User: Which surface of the target does this nanobody cover? The target is a thioesterase domain-containing protein.

Target sequence: MQGGMARSLGVRLISLTKKKVVAEMPIKPMHLNRAGRVNGGAIMAFADAVGAAGAVFNLPPGHRSGTIESKSNFFAAGKGPVLKAVSIPLHIGRTTSVWQTTIKNVDGGVAAIVTQTQIVIPAKSPGR

Starting nanobody: EVQLVESGGGLVQAGGSLRLSCVASGITLGDGKMAWYRQPPGNERDWVATILWGFADYADSVKGRFTVSRDNAKNTLYLQMNSLEPEDTATYYCWDYGGEIWGQGTLVTVSS

A model of the two together, with the target as the first chain:
Amino acid sequence: MQGGMARSLGVRLISLTKKKVVAEMPIKPMHLNRAGRVNGGAIMAFADAVGAAGAVFNLPPGHRSGTIESKSNFFAAGKGPVLKAVSIPLHIGRTTSVWQTTIKNVDGGVAAIVTQTQIVIPAKSPGR
Amino acid sequence: EVQLVESGGGLVQAGGSLRLSCVASGITLGDGKMAWYRQPPGNERDWVATILWGFADYADSVKGRFTVSRDNAKNTLYLQMNSLEPEDTATYYCWDYGGEIWGQGTLVTVSS
Repeated sequence: MQGGMARSLGVRLISLTKKKVVAEMPIKPMHLNRAGRVNGGAIMAFADAVGAAGAVFNLPPGHRSGTIESKSNFFAAGKGPVLKAVSIPLHIGRTTSVWQTTIKNVDGGVAAIVTQTQIVIPAKSPGR
Repeated sequence: EVQLVESGGGLVQAGGSLRLSCVASGITLGDGKMAWYRQPPGNERDWVATILWGFADYADSVKGRFTVSRDNAKNTLYLQMNSLEPEDTATYYCWDYGGEIWGQGTLVTVSS
């Protein structure tokens, strides 16, 4: 995947290991709703990119992943100058992985928690 | 048509270095997951290195000696191989997870 949505949103990965993904999204006017608060859809897209990065980084050779489910709970308004995300695996199995991404404002307040399930399936073989 | 084309393989003395290139056409590599694999003569294809965004992981046998990198402006994945050993002799393949395609491979032969 080219990461076009994440690039358009300005998502920056800060750290990527098999057990933790840390990222930021500097807030731009395109992220804001009419009330000047960060659009919930922008937060969902940010969290998706971060959790998917963790899932994809953990893929075994010859496998691909896809999102089965993603649920977002919003606790507070997102606001500038930047949103911070940390994603951790709740489960890394043979056929699924589950990632929880916590989105925080700079003051430390939790704006959202997103849990997503990624399916792990074999990729095509060479010469087939 | 989507293609990955590896190049830069050849014959090199033990202790030497090579840089492999994997040029993509018909697909934009972007920040997506890609990997290098190698197939030693008479053996199965083994994982060598992975890159996702700008973060890399390596097989233990090559850690510290090989470096994977990507130049998105050139739509190219690289593998810098240093301190080569005869055990590194193999055909090297790049794999794009998003496109689910392999390159055709480039042969690296390390002589003692």

Model: It covers a strand around target L13 to L16, a helix bearing target V56 and F57, the loop after that helix, and part of the tail. Numbering is sequential along each chain, not an antibody scheme. All structures and binding changes here are predicted, not measured. Each candidate is compared with the reference, the best design so far, which changes only when I say so.

User: Describe the change in predicted affinity from M34T/W53Y. Binder M34 in CDR1 has no steady contact, while W53 in CDR2 lies against target A6 and L13.

Model: Predicted affinity rises sharply, and this becomes the reference. Y53 meets target M1 and L13, T34 stays off the interface, and several contacts elsewhere rearrange. The smaller ring may fit better, but neither substitution can take sole credit.

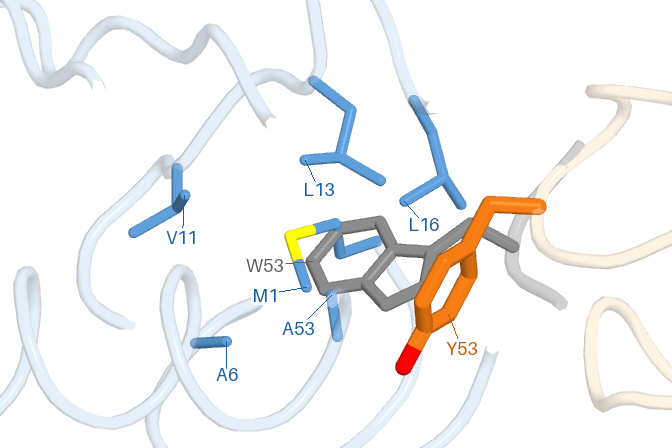
W53Y near target M1, A6 and L13, with the old side chain gray, the new one orange and target residues blue. Throughout, dashed lines are the polar contacts of just the one model drawn; only those that persist from model to model count as bonds in the text.

User: Would skipping K33W mean missing a better binder? This CDR1 lysine rests on target V56 and F57 and hydrogen-bonds to their backbone and that of L59.

Model: No, predicted binding declines steeply. No reliable pose emerges. Tryptophan probably cannot replace an amine that reaches several backbone carbonyls at the helix end.

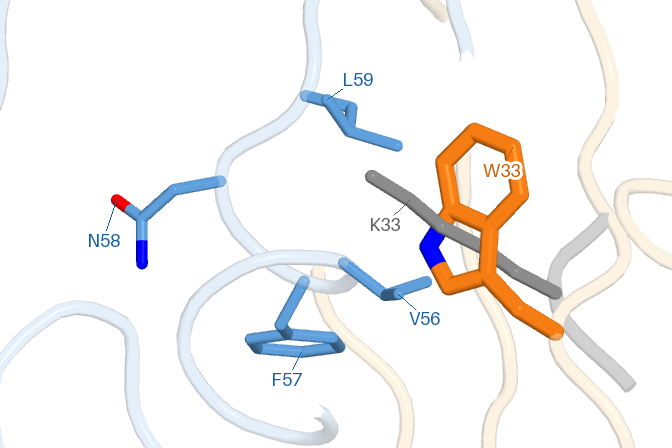
K33W beside target V56, F57 and L59.

User: Does F55S make the binder less sticky? F55 in CDR2 lies along target L13, I14, S15 and L16.

Model: Yes, far less sticky in the prediction. Serine touches only target L16, and a new hydrogen bond to that backbone apparently cannot repay the loss of the ring's broad coverage.

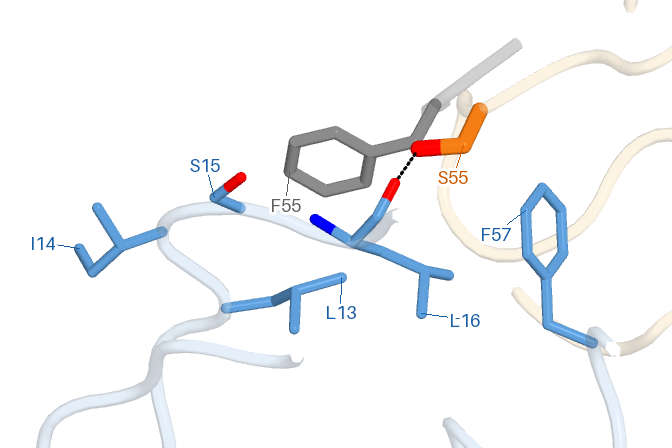
F55S against target L13 to L16.

User: Would you keep K33E/Y97A? Binder K33 holds the helix end, while Y97 in CDR3 contacts target L59, P60 and P61 and bonds to the L59 backbone.

Model: Drop it; modelled binding suffers badly. E33 merely touches target V56, and A97 has no stable partner. Glutamate cannot donate lysine's hydrogen bonds and alanine lacks tyrosine's reach, so either could be responsible.

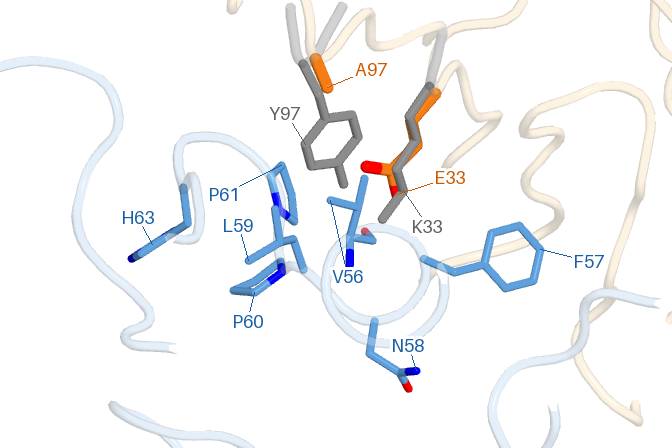
K33E/Y97A with target V56, F57, L59 and P61.

User: How does predicted affinity respond to T50S? T50 in CDR2 touches target F57.

Model: It holds about steady, and the reference keeps threonine. Serine loses the contact, which suggests that it contributes little.

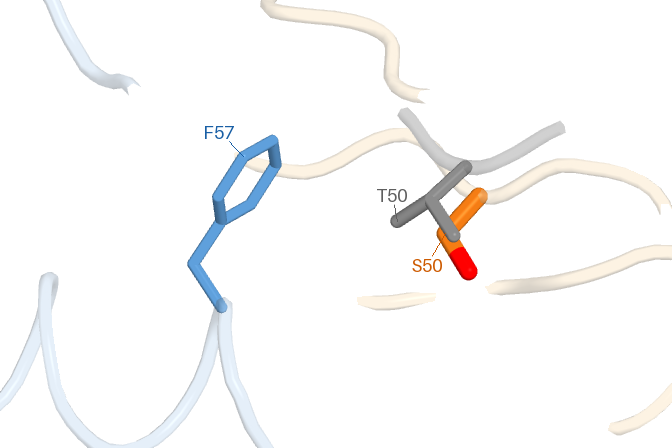
T50S beside target F57.

User: I'm tempted to drop L52I/F55Y. L52 in CDR2 sits against target L16, V56 and F57, and binder F55 covers the strand. Would I miss a better binder?

Model: No, computed binding declines greatly. The pose shifts, with I52 losing target L16 and Y55 leaving most of the strand to touch target L16 and F57. Altered branching or the added hydroxyl could be disturbing the fit.

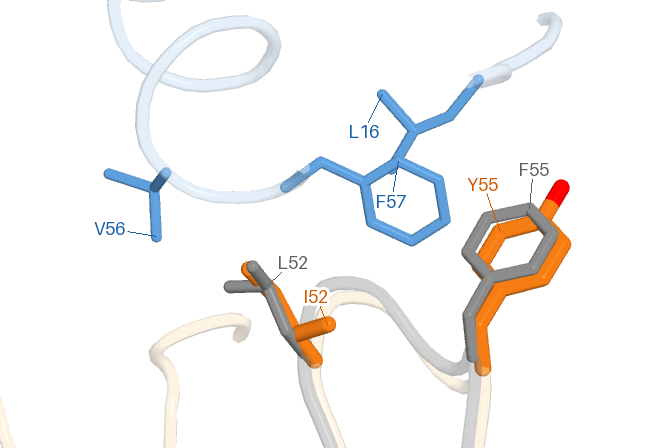
L52I/F55Y near target L16, V56 and F57, with the old binder laid onto the new pose.

User: Is T50R/E100D less sticky? Binder T50 touches target F57, and E100 in CDR3 touches target A123.

Model: Yes, it is predicted to be much less sticky. R50 bonds to the backbone of target F57 and L59, and D100 to that of target K124. However, R50 sits near the positive target K18, and binder K33 loses its bonds to target V56 and L59. Repulsion and competition for the helix end may outweigh the gains.

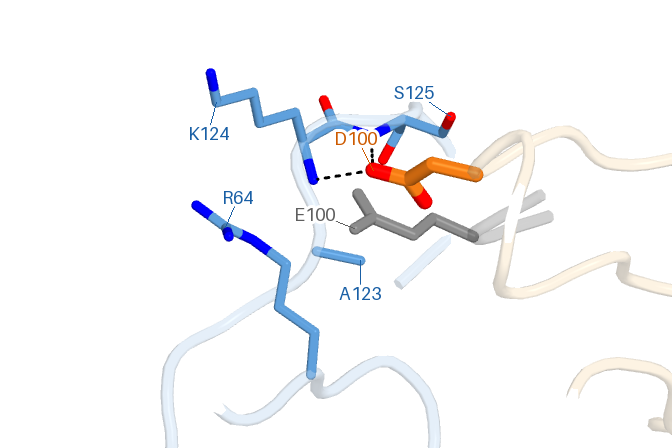
E100D with target R64, A123 and K124.

User: Keep or drop D31Y/L52D? D31 in CDR1 contacts target Q2, and binder L52 contacts target L16, V56 and F57.

Model: Either way; predicted binding hardly shifts, so the reference stands. Y31 makes no lasting contact, while D52 still meets target L16 and F57. Aspartate branches at the same carbon as leucine, so shape may matter more than greasiness here, though the two substitutions could offset each other.

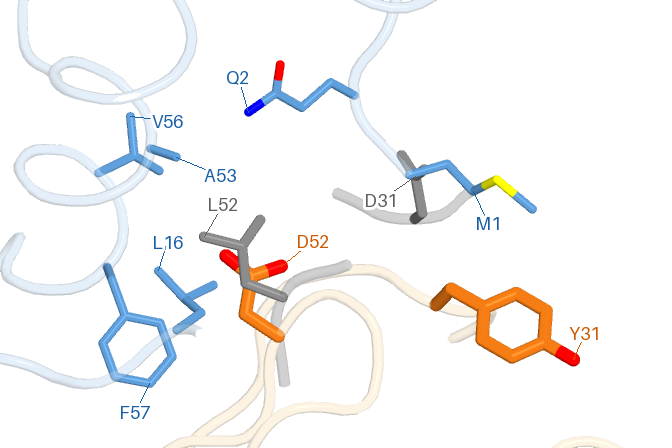
D31Y/L52D with target Q2, L16, V56 and F57.

User: What happens to predicted affinity with T50E/E100Q? The old residues touch target F57 and A123, respectively.

Model: It rises, and this candidate becomes the reference. E50 keeps target F57 and forms a salt bridge with target K18. Q100 keeps target A123 and hydrogen-bonds to the backbone of target G62 and H63. Either new interaction could explain the gain.

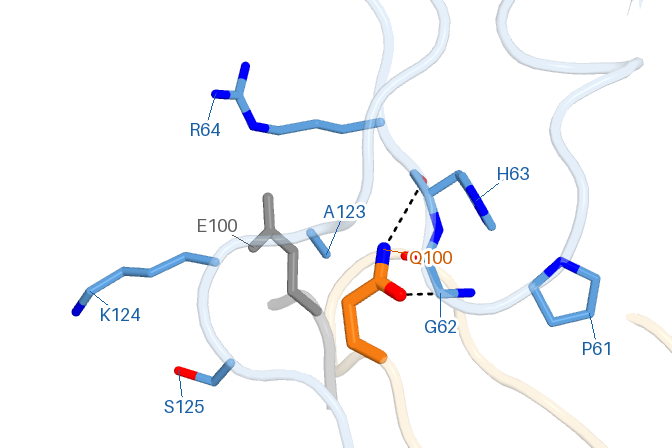
E100Q beside target G62, H63 and A123.

User: Would leaving out L52I alone cost me a better binder? L52 now rests on target L16 and F57.

Model: No, expected binding declines sharply. The candidate has no dependable pose to inspect, but branching next to the backbone may suit this spot poorly.

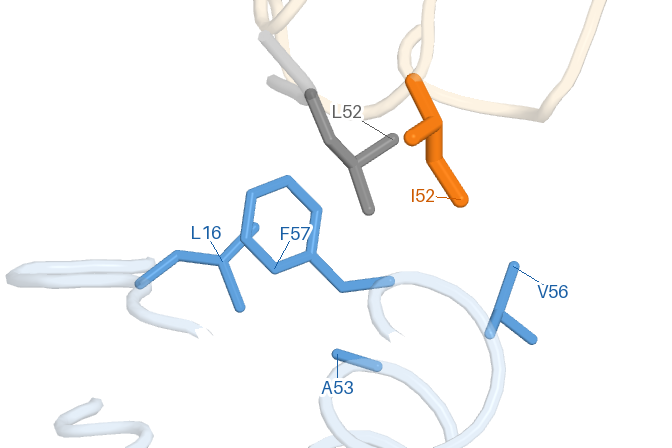
L52I near target L16, V56 and F57.

User: Does D31N/L52F reduce stickiness? Binder D31 only grazes target M1, and L52 meets target L16 and F57.

Model: Yes, by a wide predicted margin. N31 has no steady partner, and F52 adds target A53 and V56, but binder D57 loses its hold on target T17 and K18. The larger ring may displace its neighbors.

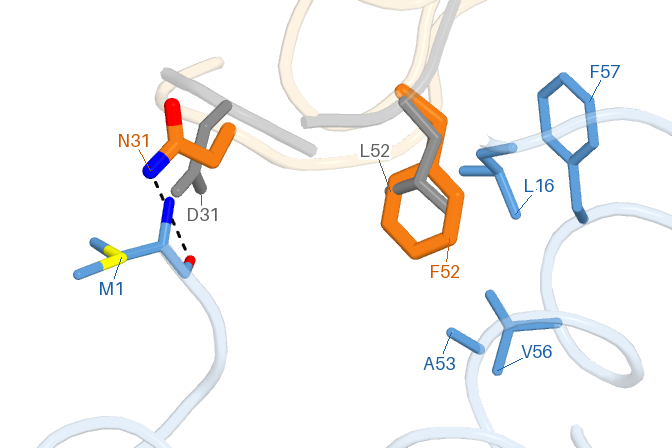
D31N/L52F with target M1, L16, A53 and F57.

User: Would you keep L52F by itself, replacing the same leucine against target L16 and F57?

Model: Drop it; predicted binding suffers heavily. No convincing pose forms. Phenylalanine is thus unfavorable even without D31N, plausibly through its bulk.

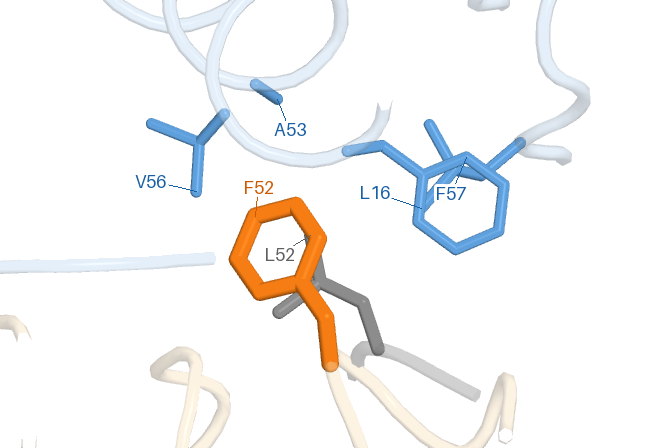
L52F among target L16, A53, V56 and F57.

User: Describe the predicted effect of the reversion E50T. Binder E50 contacts target F57 and forms the salt bridge with target K18.

Model: Predicted affinity rises, making this the reference. T50 touches only target F57, so the contacts don't explain the gain; perhaps stripping water from glutamate costs more than the bridge returns. This candidate differs from the M34T/W53Y design only by E100Q, which points to glutamine as the source of the earlier improvement.

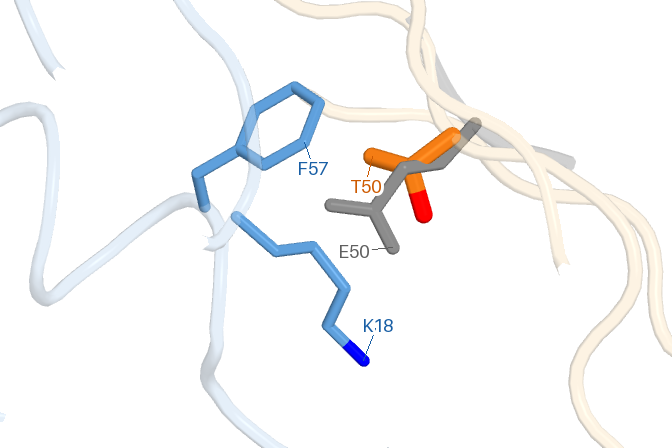
E50T beside target K18 and F57.

User: With T50 restored, would dismissing L52F mean missing a better binder? The leucine still touches target L16 and F57.

Model: No, modelled binding again declines, though less severely. F52 reaches target A53 and V56 as well, but touching more residues apparently does not mean fitting better.

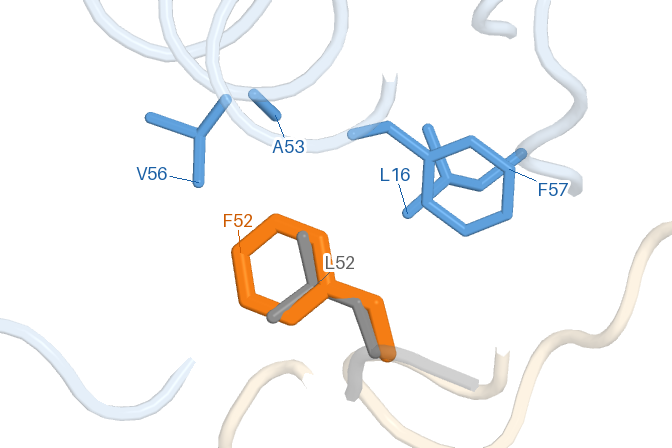
L52F with target L16, A53, V56 and F57.

User: Is K33R/D57W less sticky? Binder K33 bonds to the helix end, while D57 in CDR2 touches target T17 and F57 and bonds to the target K18 backbone.

Model: Yes, far less so by prediction. Its placement is uncertain. Both larger side chains could disrupt closely fitted hydrogen bonds, and their effects cannot be separated.

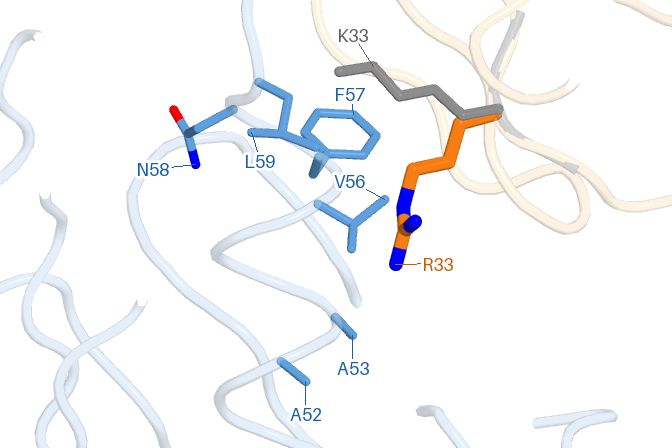
K33R near target V56, F57 and L59, with the variant laid onto the earlier design's pose.

User: Keep or drop Y53G? The tyrosine leans on target M1 and L13.

Model: Drop it; computed binding suffers. Glycine keeps neither contact, probably leaving those nonpolar side chains uncovered, and it may also loosen CDR2.

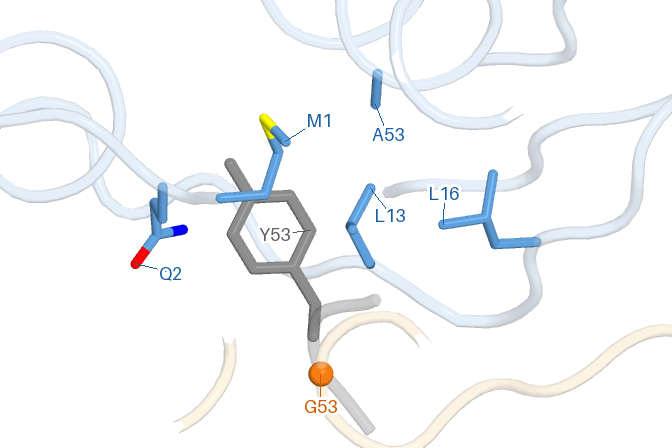
Y53G near target M1 and L13.

User: How does predicted affinity change with F55Y/Q100E? Binder F55 spans target L13 to L16, and Q100 bonds to the backbone of target G62 and H63.

Model: It falls steeply. Y55 stays on the strand and bonds to the target I14 backbone, but E100 retains only target A123, and binder D57 loses target T17 and K18. Glutamate lacks the amide's hydrogen-bond donor, a likely cost, though the tyrosine may contribute too.

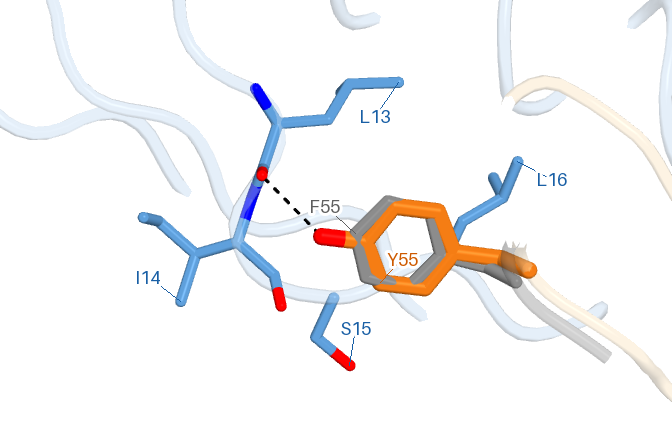
F55Y along target L13, I14, S15 and L16.

User: If I pass over Y53F/F55N, do I miss a better binder? Y53 touches target M1 and L13, and F55 covers the strand.

Model: No, predicted binding declines greatly. There is no trustworthy pose. Given F55S, losing the ring at binder position 55 is a plausible cause, but Y53F is not assessed alone.

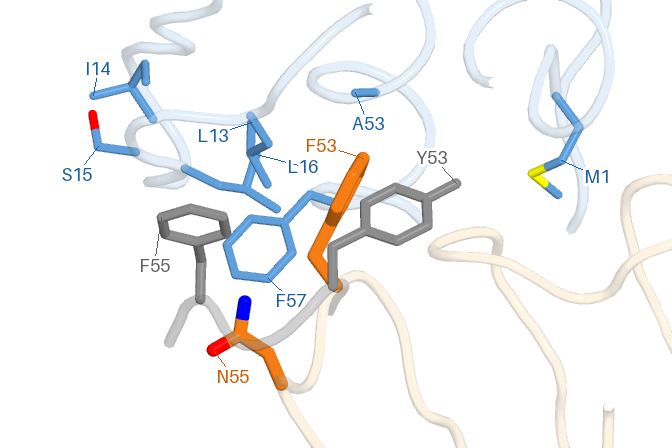
Y53F/F55N with target M1 and L13 to L16.

User: Does Y53R/D57V make it less sticky? Binder Y53 contacts target M1 and L13, and binder D57 holds target T17, K18 and F57.

Model: Yes, it is expected to be much less sticky. R53 keeps only target L13, and V57 only target F57. Valine's side chain cannot hydrogen-bond, and arginine brings charge to a nonpolar patch, so both may hurt.

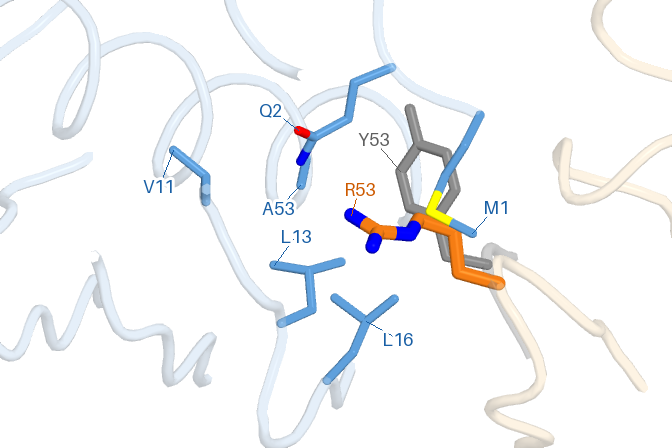
Y53R near target M1 and L13.

User: Which design comes out best overall?

Model: The one carrying M34T/W53Y/E100Q, which has a confidently modelled interface and is predicted to bind far better than the start.

Final sequence: EVQLVESGGGLVQAGGSLRLSCVASGITLGDGKTAWYRQPPGNERDWVATILYGFADYADSVKGRFTVSRDNAKNTLYLQMNSLEPEDTATYYCWDYGGQIWGQGTLVTVSS

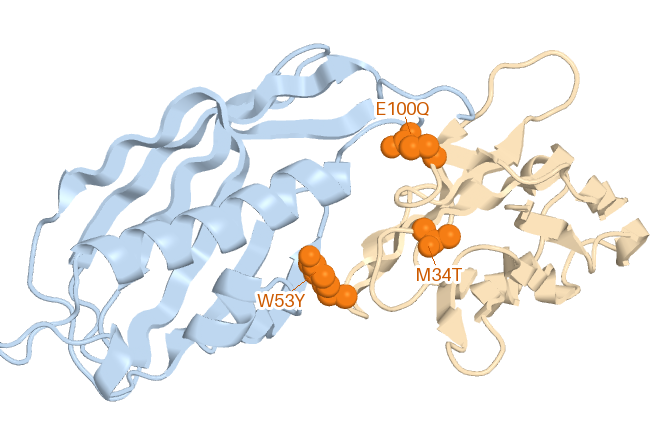
The whole final complex, with the target pale blue, the binder pale orange and side chains that differ from the start as orange spheres.

User: What does this target want from a binder?

Model: The predictions favor hydrogen bonds to its exposed backbone alongside well-fitted nonpolar contacts. On the polar side, that means binder K33 at the helix end, Q100 against target G62 and H63, and probably D57 at target K18.

For packing, they favor binder F55 along the strand, Y53 over target M1 and L13, and leucine's shape at position 52, against target L16 and F57. A small neutral residue suits binder position 50. Binder Y97 near target L59 seems worth keeping, although it, like D57, changes only alongside another substitution.

They disfavor tryptophan at binder position 33, isoleucine or phenylalanine at 52, removing the rings at 53 or 55, and probably charge at 50. An added salt bridge or contact does not by itself mean better predicted binding.